Scientist: The chemical problem is a patch of strands and loops where oily side chains lie among polar and charged ones, so a binder has to cover the former without stranding the latter. The target is a DUF4304 domain-containing protein from Microbacterium, and the binder is a 90-residue helical miniprotein.

Target sequence: MPRVTAQSRYDELLTGFVAPALREHGWRGSRGRFTRRSEDISEKIEFQKSRASSAQTVLFRINRYRTCNATNEPIPQDDAPVEDRWLMISVADDFDPEPVVEQVLEGLRGLGALTSADEPGGAE

Starting binder: MSESEKKIEKAHQEVLKELDAFLEKGKITIKENMKFLIKQAKKFTKVAVKQGKPNVEKYRKKFLKKLKKAKTKQEQHIALVEFQEKVLSN

Co-folded model of the target and the binder:
């Protein structure tokens, strides 16, 4: 039988769920790196894979960066602190890909990534 | 990479190999997973402390607290990753 790997599940998460959801809201990119530009702000979302990833597990976190278009300076974070939280995909028996997808999409919503680029701080 | 950093990285890679072998067994309980991760954290801690990394035992104590509160094997493994990432980046 073909064997599902943690890497293949991570790739499916990115290509099958993350990329389509972000592209619906004006983001461009692939392979865990996405950008979006509005009139005032340029944004980047990066899916950062952990050094602790292995053949059986992929651990990752979602980073967001914003830059003011007029100054090219980073915009300081002025929301509640982004949790320094790693997420995991594993091929272990009780791993369920559906909860990880939901966790990631909720995380993207909390970052305002799944709202219009013209709507600052879209989710509250 | 210094010799010290190479030894810590080697210990980190050994933990990853042990994790893969452990997960290959399948049908692992939360308690079995917790015991395994405590053992791996001890092995990694021993190397990191010997190589002079600061605050390793403090990070391990935080790992143990998170491990005890974890409700899933996923949360348990994430706790170990947080510990290792803090030591490696320190």
């Amino acid at each position: 039988m073909p064997r599902v790997t943690a890497q293949s599940r991570y790739d499916e998460l990115l290509t099958g769920f993350v990329a389509p959801a972000l592209r619906e809201h004006g983001w461009r990119g692939s392979r865990g790196r996405f950008t979006r530009r509005s009139e005032d702000i340029s944004e980047k979302i990066e899916f950062q894979k952990s050094r602790a990833s292995s053949a059986q597990t992929v651990l990752f976190r979602i980073n967001r960066y914003r830059t003011c278009n007029a100054t090219n300076e980073p915009i300081p974070q002025d929301d509640a602190p982004v949790e320094d939280r790693w997420l995991m995909i594993s091929v272990a028996d009780d791993f369920d890909p559906e909860p990880v997808v939901e966790q990631v999409l909720e995380g993207l919503r909390g970052l305002g990534a799944l709202t219009s680029a013209d709507e600052p701080g879209g989710a509250e | 990479m210094s010799e010290s950093e190479k030894k810590i990285e080697k210990a980190h890679q050994e933990v990853l190999k042990e994790l893969d072998a452990f997960l290959e067994k399948g049908k692992i309980t939360i308690k079995e997973n917790m015991k395994f991760l405590i053992k791996q954290a001890k092995k990694f801690t021993k190397v990191a402390v010997k190589q002079g990394k600061p605050n390793v035992e403090k990070y391990r104590k935080k790992f143990l607290k998170k491990l005890k509160k974890a409700k899933t094997k996923q949360e348990q493994h994430i706790a170990l990753v947080e510990f290792q990432e803090k030591v490696l980046s320190n």

Colleague: Every structure and outcome here is computed, and none rests on a binding measurement.

Scientist: Take the binder mutant L16I, D20T, E24H. Is its predicted binding stronger or weaker?

Colleague: Weaker. All three changes lie in helix 1, but neither this mutant nor the start settles into a reliable pose, so contacts cannot explain the drop. The start remains the working design.

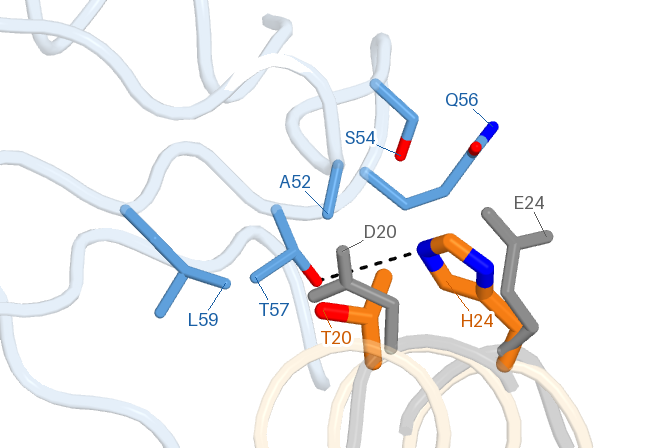
D20T and E24H near target S54, Q56 and T57, with the old binder laid onto the new pose, old side chains gray, new ones orange and target residues blue. Here and below, any dashes link polar atoms that lie close in one sampled model; the description keeps to bonds found in a majority of the models.

Scientist: A quick check on H12N: predicted gain, loss or wash?

Colleague: A large gain. The binder now takes up a well-defined pose, with N12 in helix 1 hydrogen bonding to the backbone of target R51. Asparagine's short amide probably meets that loop at a distance and angle that the histidine ring cannot. This becomes the working design.

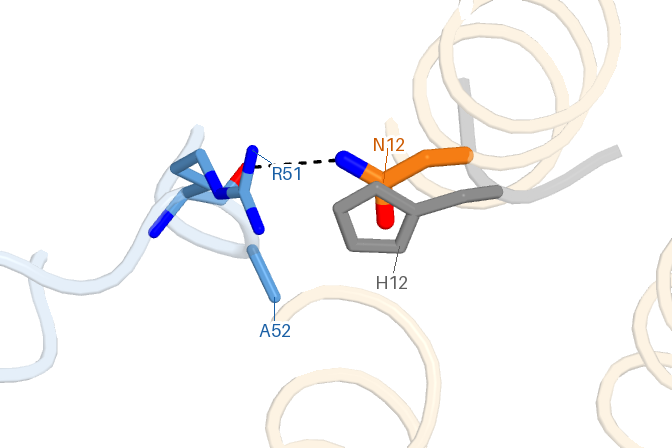
H12N beside target R51 and A52.

Scientist: Does I78F compromise recognition of the target?

Colleague: Yes, severely, in the prediction. I78 in helix 4 rests against L59 on a target strand, and with phenylalanine the pose becomes uncertain. The larger ring may not fit among its present neighbors. We keep I78.

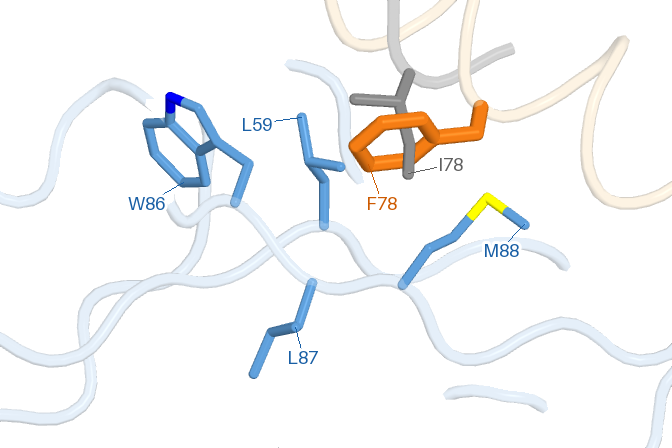
I78F with target L59, W86, L87 and M88.

Scientist: Stronger or weaker for L16Q, E24F, G26F?

Colleague: Much weaker, as modelled, with no dependable pose. Binder L16 covers target A52, while E24 only grazes target R3 and Q56, and the loop residue G26 grazes target D94. Making an oily contact polar could hurt, as could stiffening a glycine loop, but the effects cannot be separated.

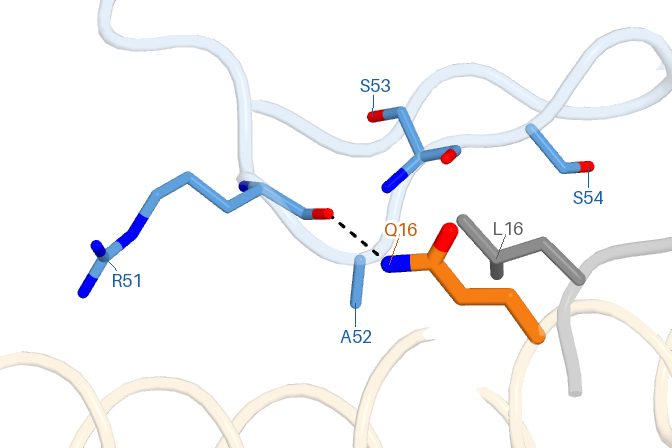
L16Q beside the target loop from R51 to S54.

Scientist: Gain, loss or wash for I28T, K73E, L88F?

Colleague: A large predicted loss, and the pose is no longer defined. Binder I28, in a loop, and K73, in helix 4, both hydrogen bond with target D94, and K73 also forms a salt bridge with it. Glutamate would turn that attraction into repulsion. The mutant also alters binder L88, which holds target R51, so charge need not be the whole cause.

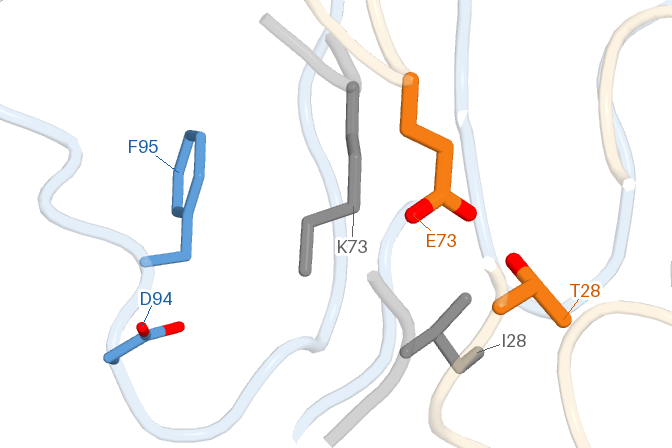
K73E and I28T near target D94 and F95.

Scientist: Does recognition suffer with Q13Y, L23Y, Q74L?

Colleague: Yes, it is predicted to suffer badly. In helix 1, Q13 brushes target R51 and L23 lies against target A92 and F95; in helix 4, Q74 touches target M88. The mutant has no trustworthy placement. Tyrosine might crowd the space L23 fills, though it is not tested alone.

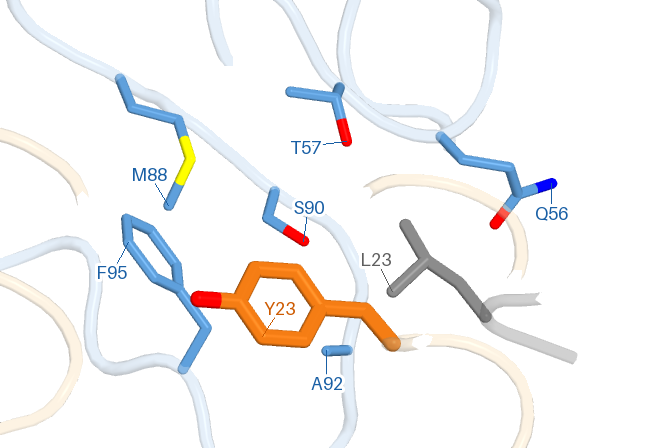
L23Y with target M88, S90, A92 and F95.

Scientist: Which word fits E24L, I30K, Q74N, stronger or weaker?

Colleague: Weaker, by prediction. Binder N74 still touches target M88, L24 only skims target Q56, and position 30 in helix 2 makes no lasting contact either way. The losses appear elsewhere: binder D20 gives up a backbone hydrogen bond with target Q56, and I28 and K73 lose their packing against target D94 and F95, respectively. The working design still carries only H12N.

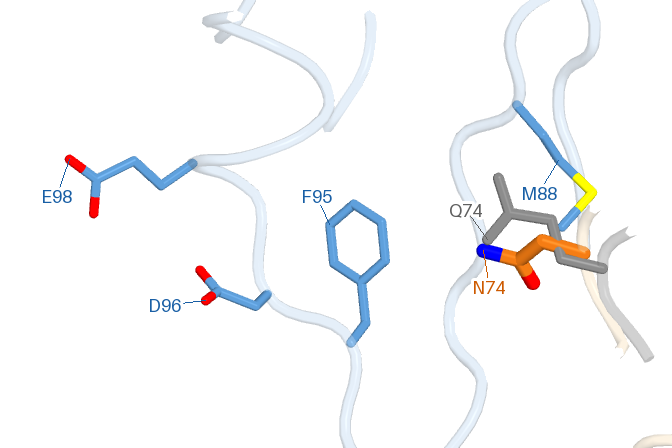
Q74N near target M88 and F95.

Scientist: And E24T, I78M, S89E: gain, loss or wash?

Colleague: A heavy computed loss, leaving no clear pose. Binder E24 and S89 make only glancing contacts, the latter with target R51, whereas I78 sits against target L59. A flexible methionine may support that contact less well, but the other changes could matter too.

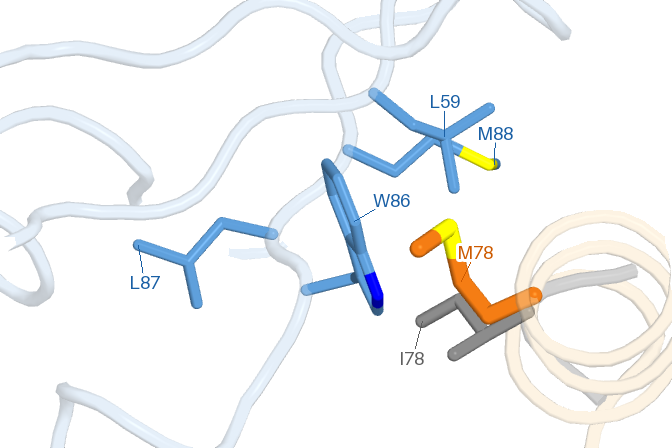
I78M near target L59, W86 and M88, with the mutant laid onto the earlier pose.

Scientist: Does E85M compromise recognition?

Colleague: Yes, the predicted damage is large, and this change acts alone. Binder E85 in helix 4 hydrogen bonds to target S50 and the backbone of R51, and lies against target W86. Methionine has similar reach but no carboxylate, and the pose becomes unreliable. I infer that those hydrogen bonds help anchor the helix, so E85 stays.

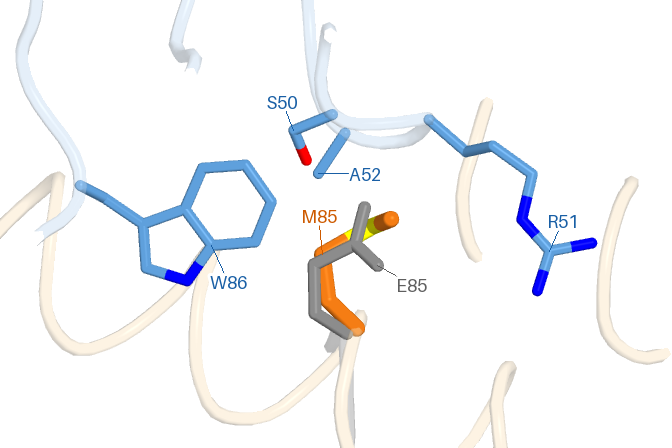
E85M near target S50, R51 and W86, with the mutant laid onto the earlier pose.

Scientist: Is E9D, I78F, V81L stronger or weaker?

Colleague: Stronger, in the model. Where I78 reached only target L59, F78 also meets W86, L87 and M88. Position 81, a turn along helix 4, trades target A52 for T57 and keeps L59. Position 9 has no stable contact before or after. Elsewhere, binder E24 and K62 gain salt bridges to target R3 and E83, and Q74 gains contact with target F95, while binder L23 leaves target A92 and F95.

Scientist: Yet I78F fares badly by itself.

Colleague: So its effect depends on context. L81 may shift the helix enough to seat the ring, though no mutant isolates that. All three changes enter the working design.

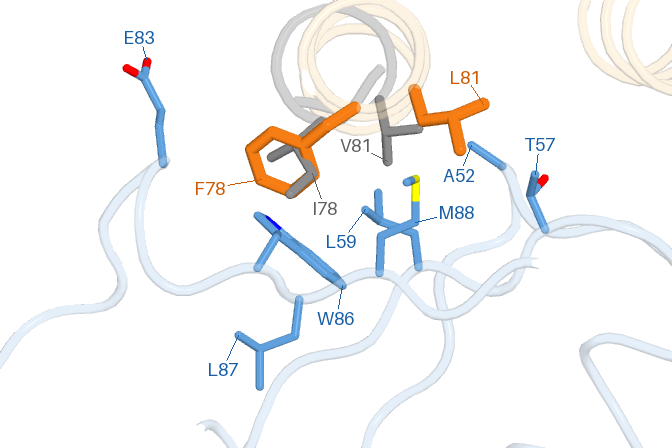
I78F and V81L with target T57, L59, W86, L87 and M88.

Scientist: Gain, loss or wash with L16Y, Q74V, E85D?

Colleague: A large predicted loss, without a settled pose. Binder L16 covers target A52, Q74 now hydrogen bonds to the backbone of target D94, and E85 bonds to target S50. Tyrosine is bulkier, valine has no amide and aspartate has less reach, so any of them could be responsible.

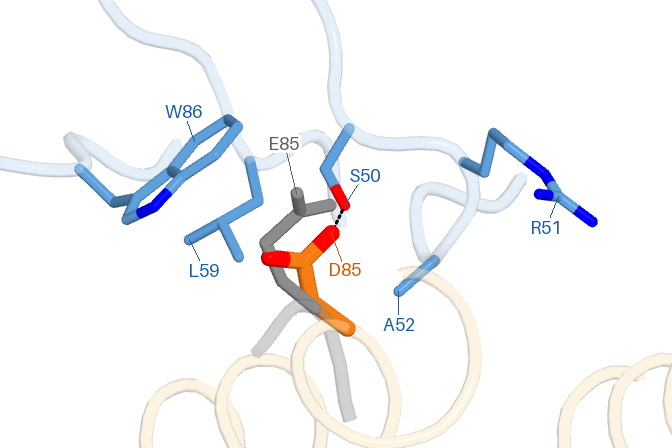
E85D near target S50, R51, L59 and W86.

Scientist: Is recognition compromised by N12Q, E85V, K86N?

Colleague: Yes, greatly, as computed, and the placement is uncertain. Glutamine lengthens the side chain that bonds to target R51's backbone, and valine cannot hydrogen bond to target S50. Asparagine removes the charge with which binder K86, in helix 4, pairs with target E83. The drop cannot be assigned to just one.

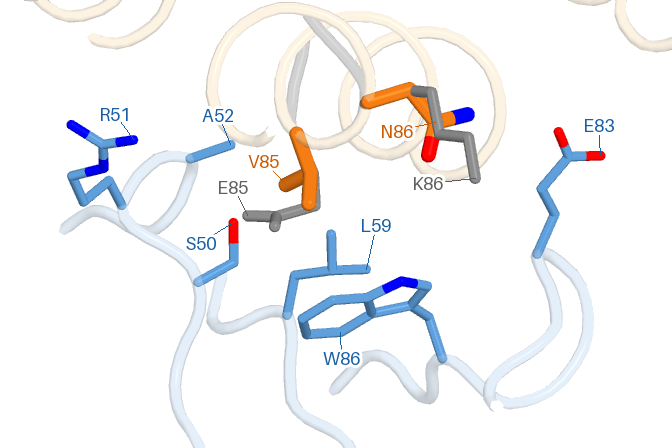
E85V and K86N near target S50, E83 and W86, with the mutant laid onto the earlier pose.

Scientist: Stronger or weaker for E24M, Q74L, L88A?

Colleague: Far weaker, the prediction says, again with no firm pose. Methionine cannot reproduce E24's polar links to target R3 and Q56, nor can leucine bond to target D94 as Q74 does. Binder L88 hydrogen bonds to target R51 through its backbone, which alanine could still do, but alanine offers R51 much less side chain to lean on.

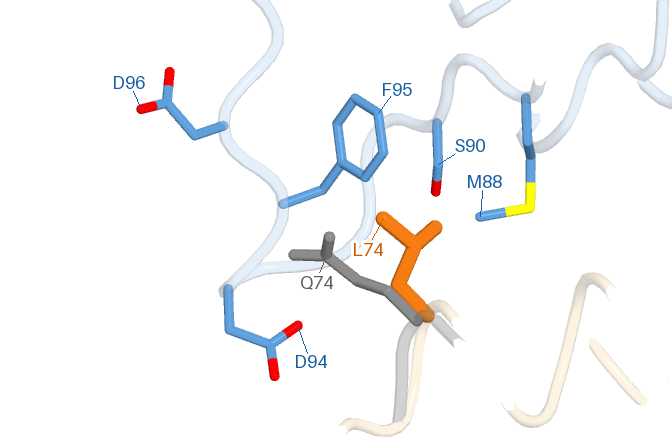
Q74L near target M88, D94 and F95, with the mutant laid onto the earlier pose.

Scientist: How about N12L, I30K, K66Q: gain, loss or wash?

Colleague: A large modelled loss. Binder L12 touches target R51 and A52 but lacks the hydrogen bond, and K30 makes no lasting contact. K66Q, in helix 3, removes a salt bridge to target D84, and the bridges from binder K62 and K86 to target E83 vanish too. Oily contact at 12 does not appear to offset these polar losses.

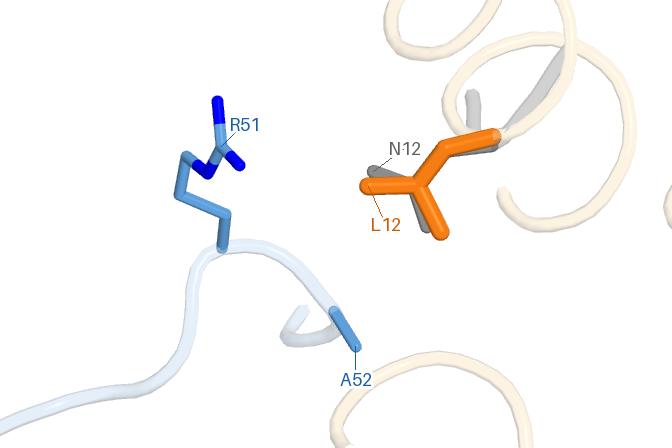
N12L beside target R51 and A52.

Scientist: Does Q74D, E85D, L88R compromise recognition?

Colleague: Yes, it is predicted to fall sharply, and the binder adopts a different pose. The original contacts with target D94, S50 and R51 give way: binder D74 meets target S54, D85 lies by target M88 and the like-charged D94, and R88 approaches target R85, another like charge. That repulsion may be a result of the move rather than its cause.

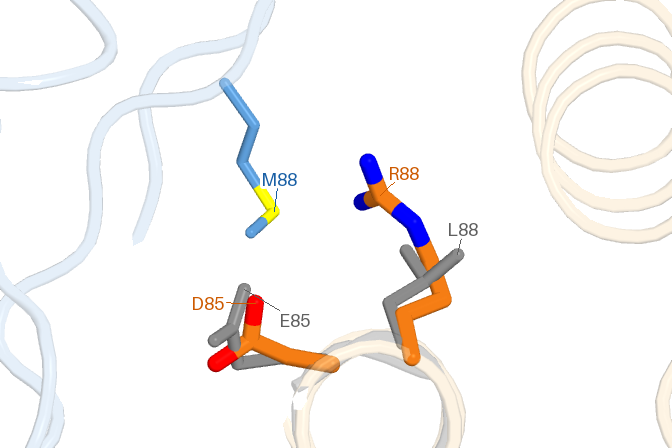
E85D and L88R with target M88, the old binder laid onto the new pose.

Scientist: Is L16M, K73R, Q74W the stronger binder or the weaker?

Colleague: The weaker, as predicted. Binder M16 adds target S54 to its A52 contact, W74 spreads across target M88, D94 and F95, and D9 gains a salt bridge to target R51. But W74 loses the hydrogen bond to D94's backbone, and R73 only grazes D94 where lysine formed a salt bridge. Broader contact does not seem to repay that, and the working design stands.

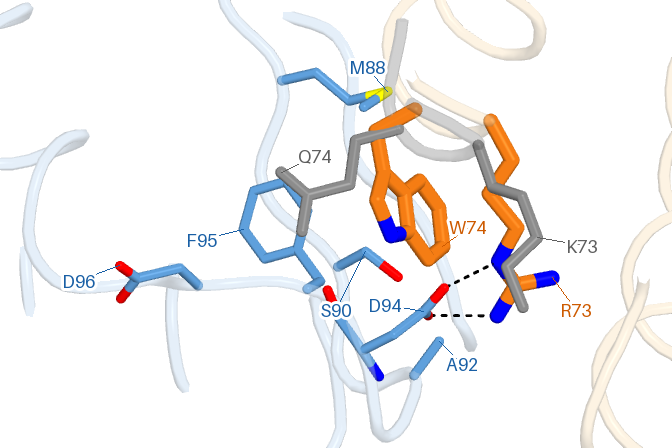
Q74W and K73R near target M88, D94 and F95.

Scientist: Gain, loss or wash for Q74N, E82V?

Colleague: A predicted gain. Binder E82 in helix 4 sits near target D84, acid against acid; valine removes that repulsion and lightly touches target L59 and W86. N74 keeps contact with target F95 but loses the bond to D94, and binder E24 loses its bridge to target R3. Charge relief is the likelier benefit, though neither change is isolated. Both are carried forward.

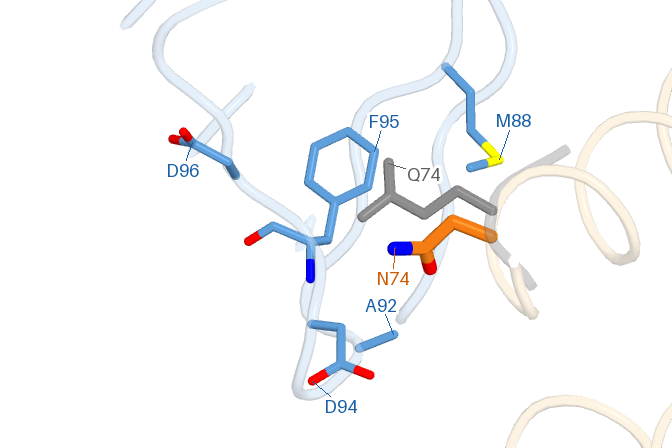
Q74N near target M88, D94 and F95.

Scientist: Does V49T, K62R, Q84L compromise recognition?

Colleague: No, predicted recognition improves. Binder positions 49 and 62, in helices 2 and 3, make no persistent target contact before or after. In helix 4, Q84 only skims target A52, whereas L84 nestles against it. Leucine suits alanine's methyl group, which makes it the plausible contributor, but the three come together and all are kept.

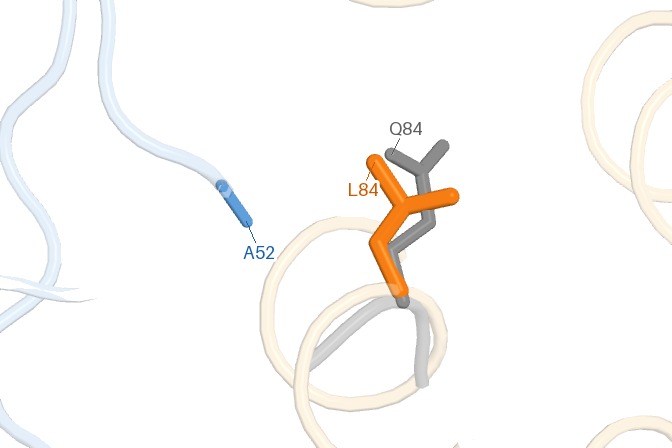
Q84L beside target A52.

Scientist: Which design is best overall?

Colleague: That one, with E9D, H12N, V49T, K62R, Q74N, I78F, V81L, E82V and Q84L. Its predicted binding is far better than the start's, and its modelled interface is well defined.

Final binder: MSESEKKIDKANQEVLKELDAFLEKGKITIKENMKFLIKQAKKFTKVATKQGKPNVEKYRKRFLKKLKKAKTKNEQHFALLVFLEKVLSN

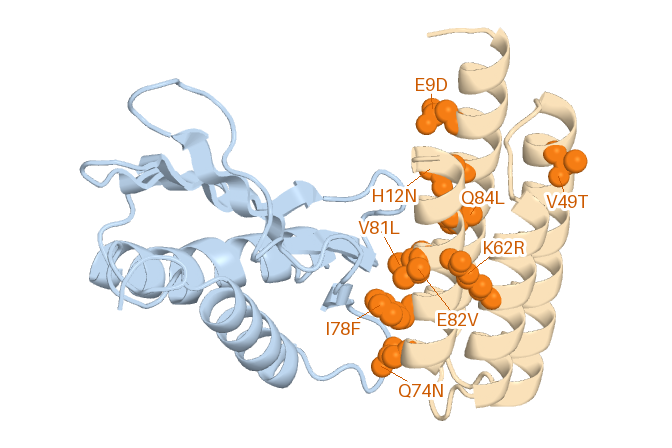
The final complex, with the target pale blue, the binder pale orange and side chains that differ from the start as orange spheres.

Scientist: So what does this target want from a binder?

Colleague: The predictions favor oily side chains on helix 4 against the target's strands: F78 together with L81, covering target L59 and M88 and their neighbors. They favor leucines at 16 and 84 against target A52, and at 88 against target R51.

The best-supported polar features, each tested by a single change, are binder N12 bonding to target R51's backbone and E85 bonding to target S50. Binder D20 and E24 add hydrogen bonds to target S54 and Q56, N74 lies against target F95, and K86 pairs with target D84.

The predictions disfavor replacing N12 or E85, and introducing F78 without its accompanying changes. More tentatively, they argue against giving up the lysines that face the target's acids, or placing an acid at binder position 82, beside target D84.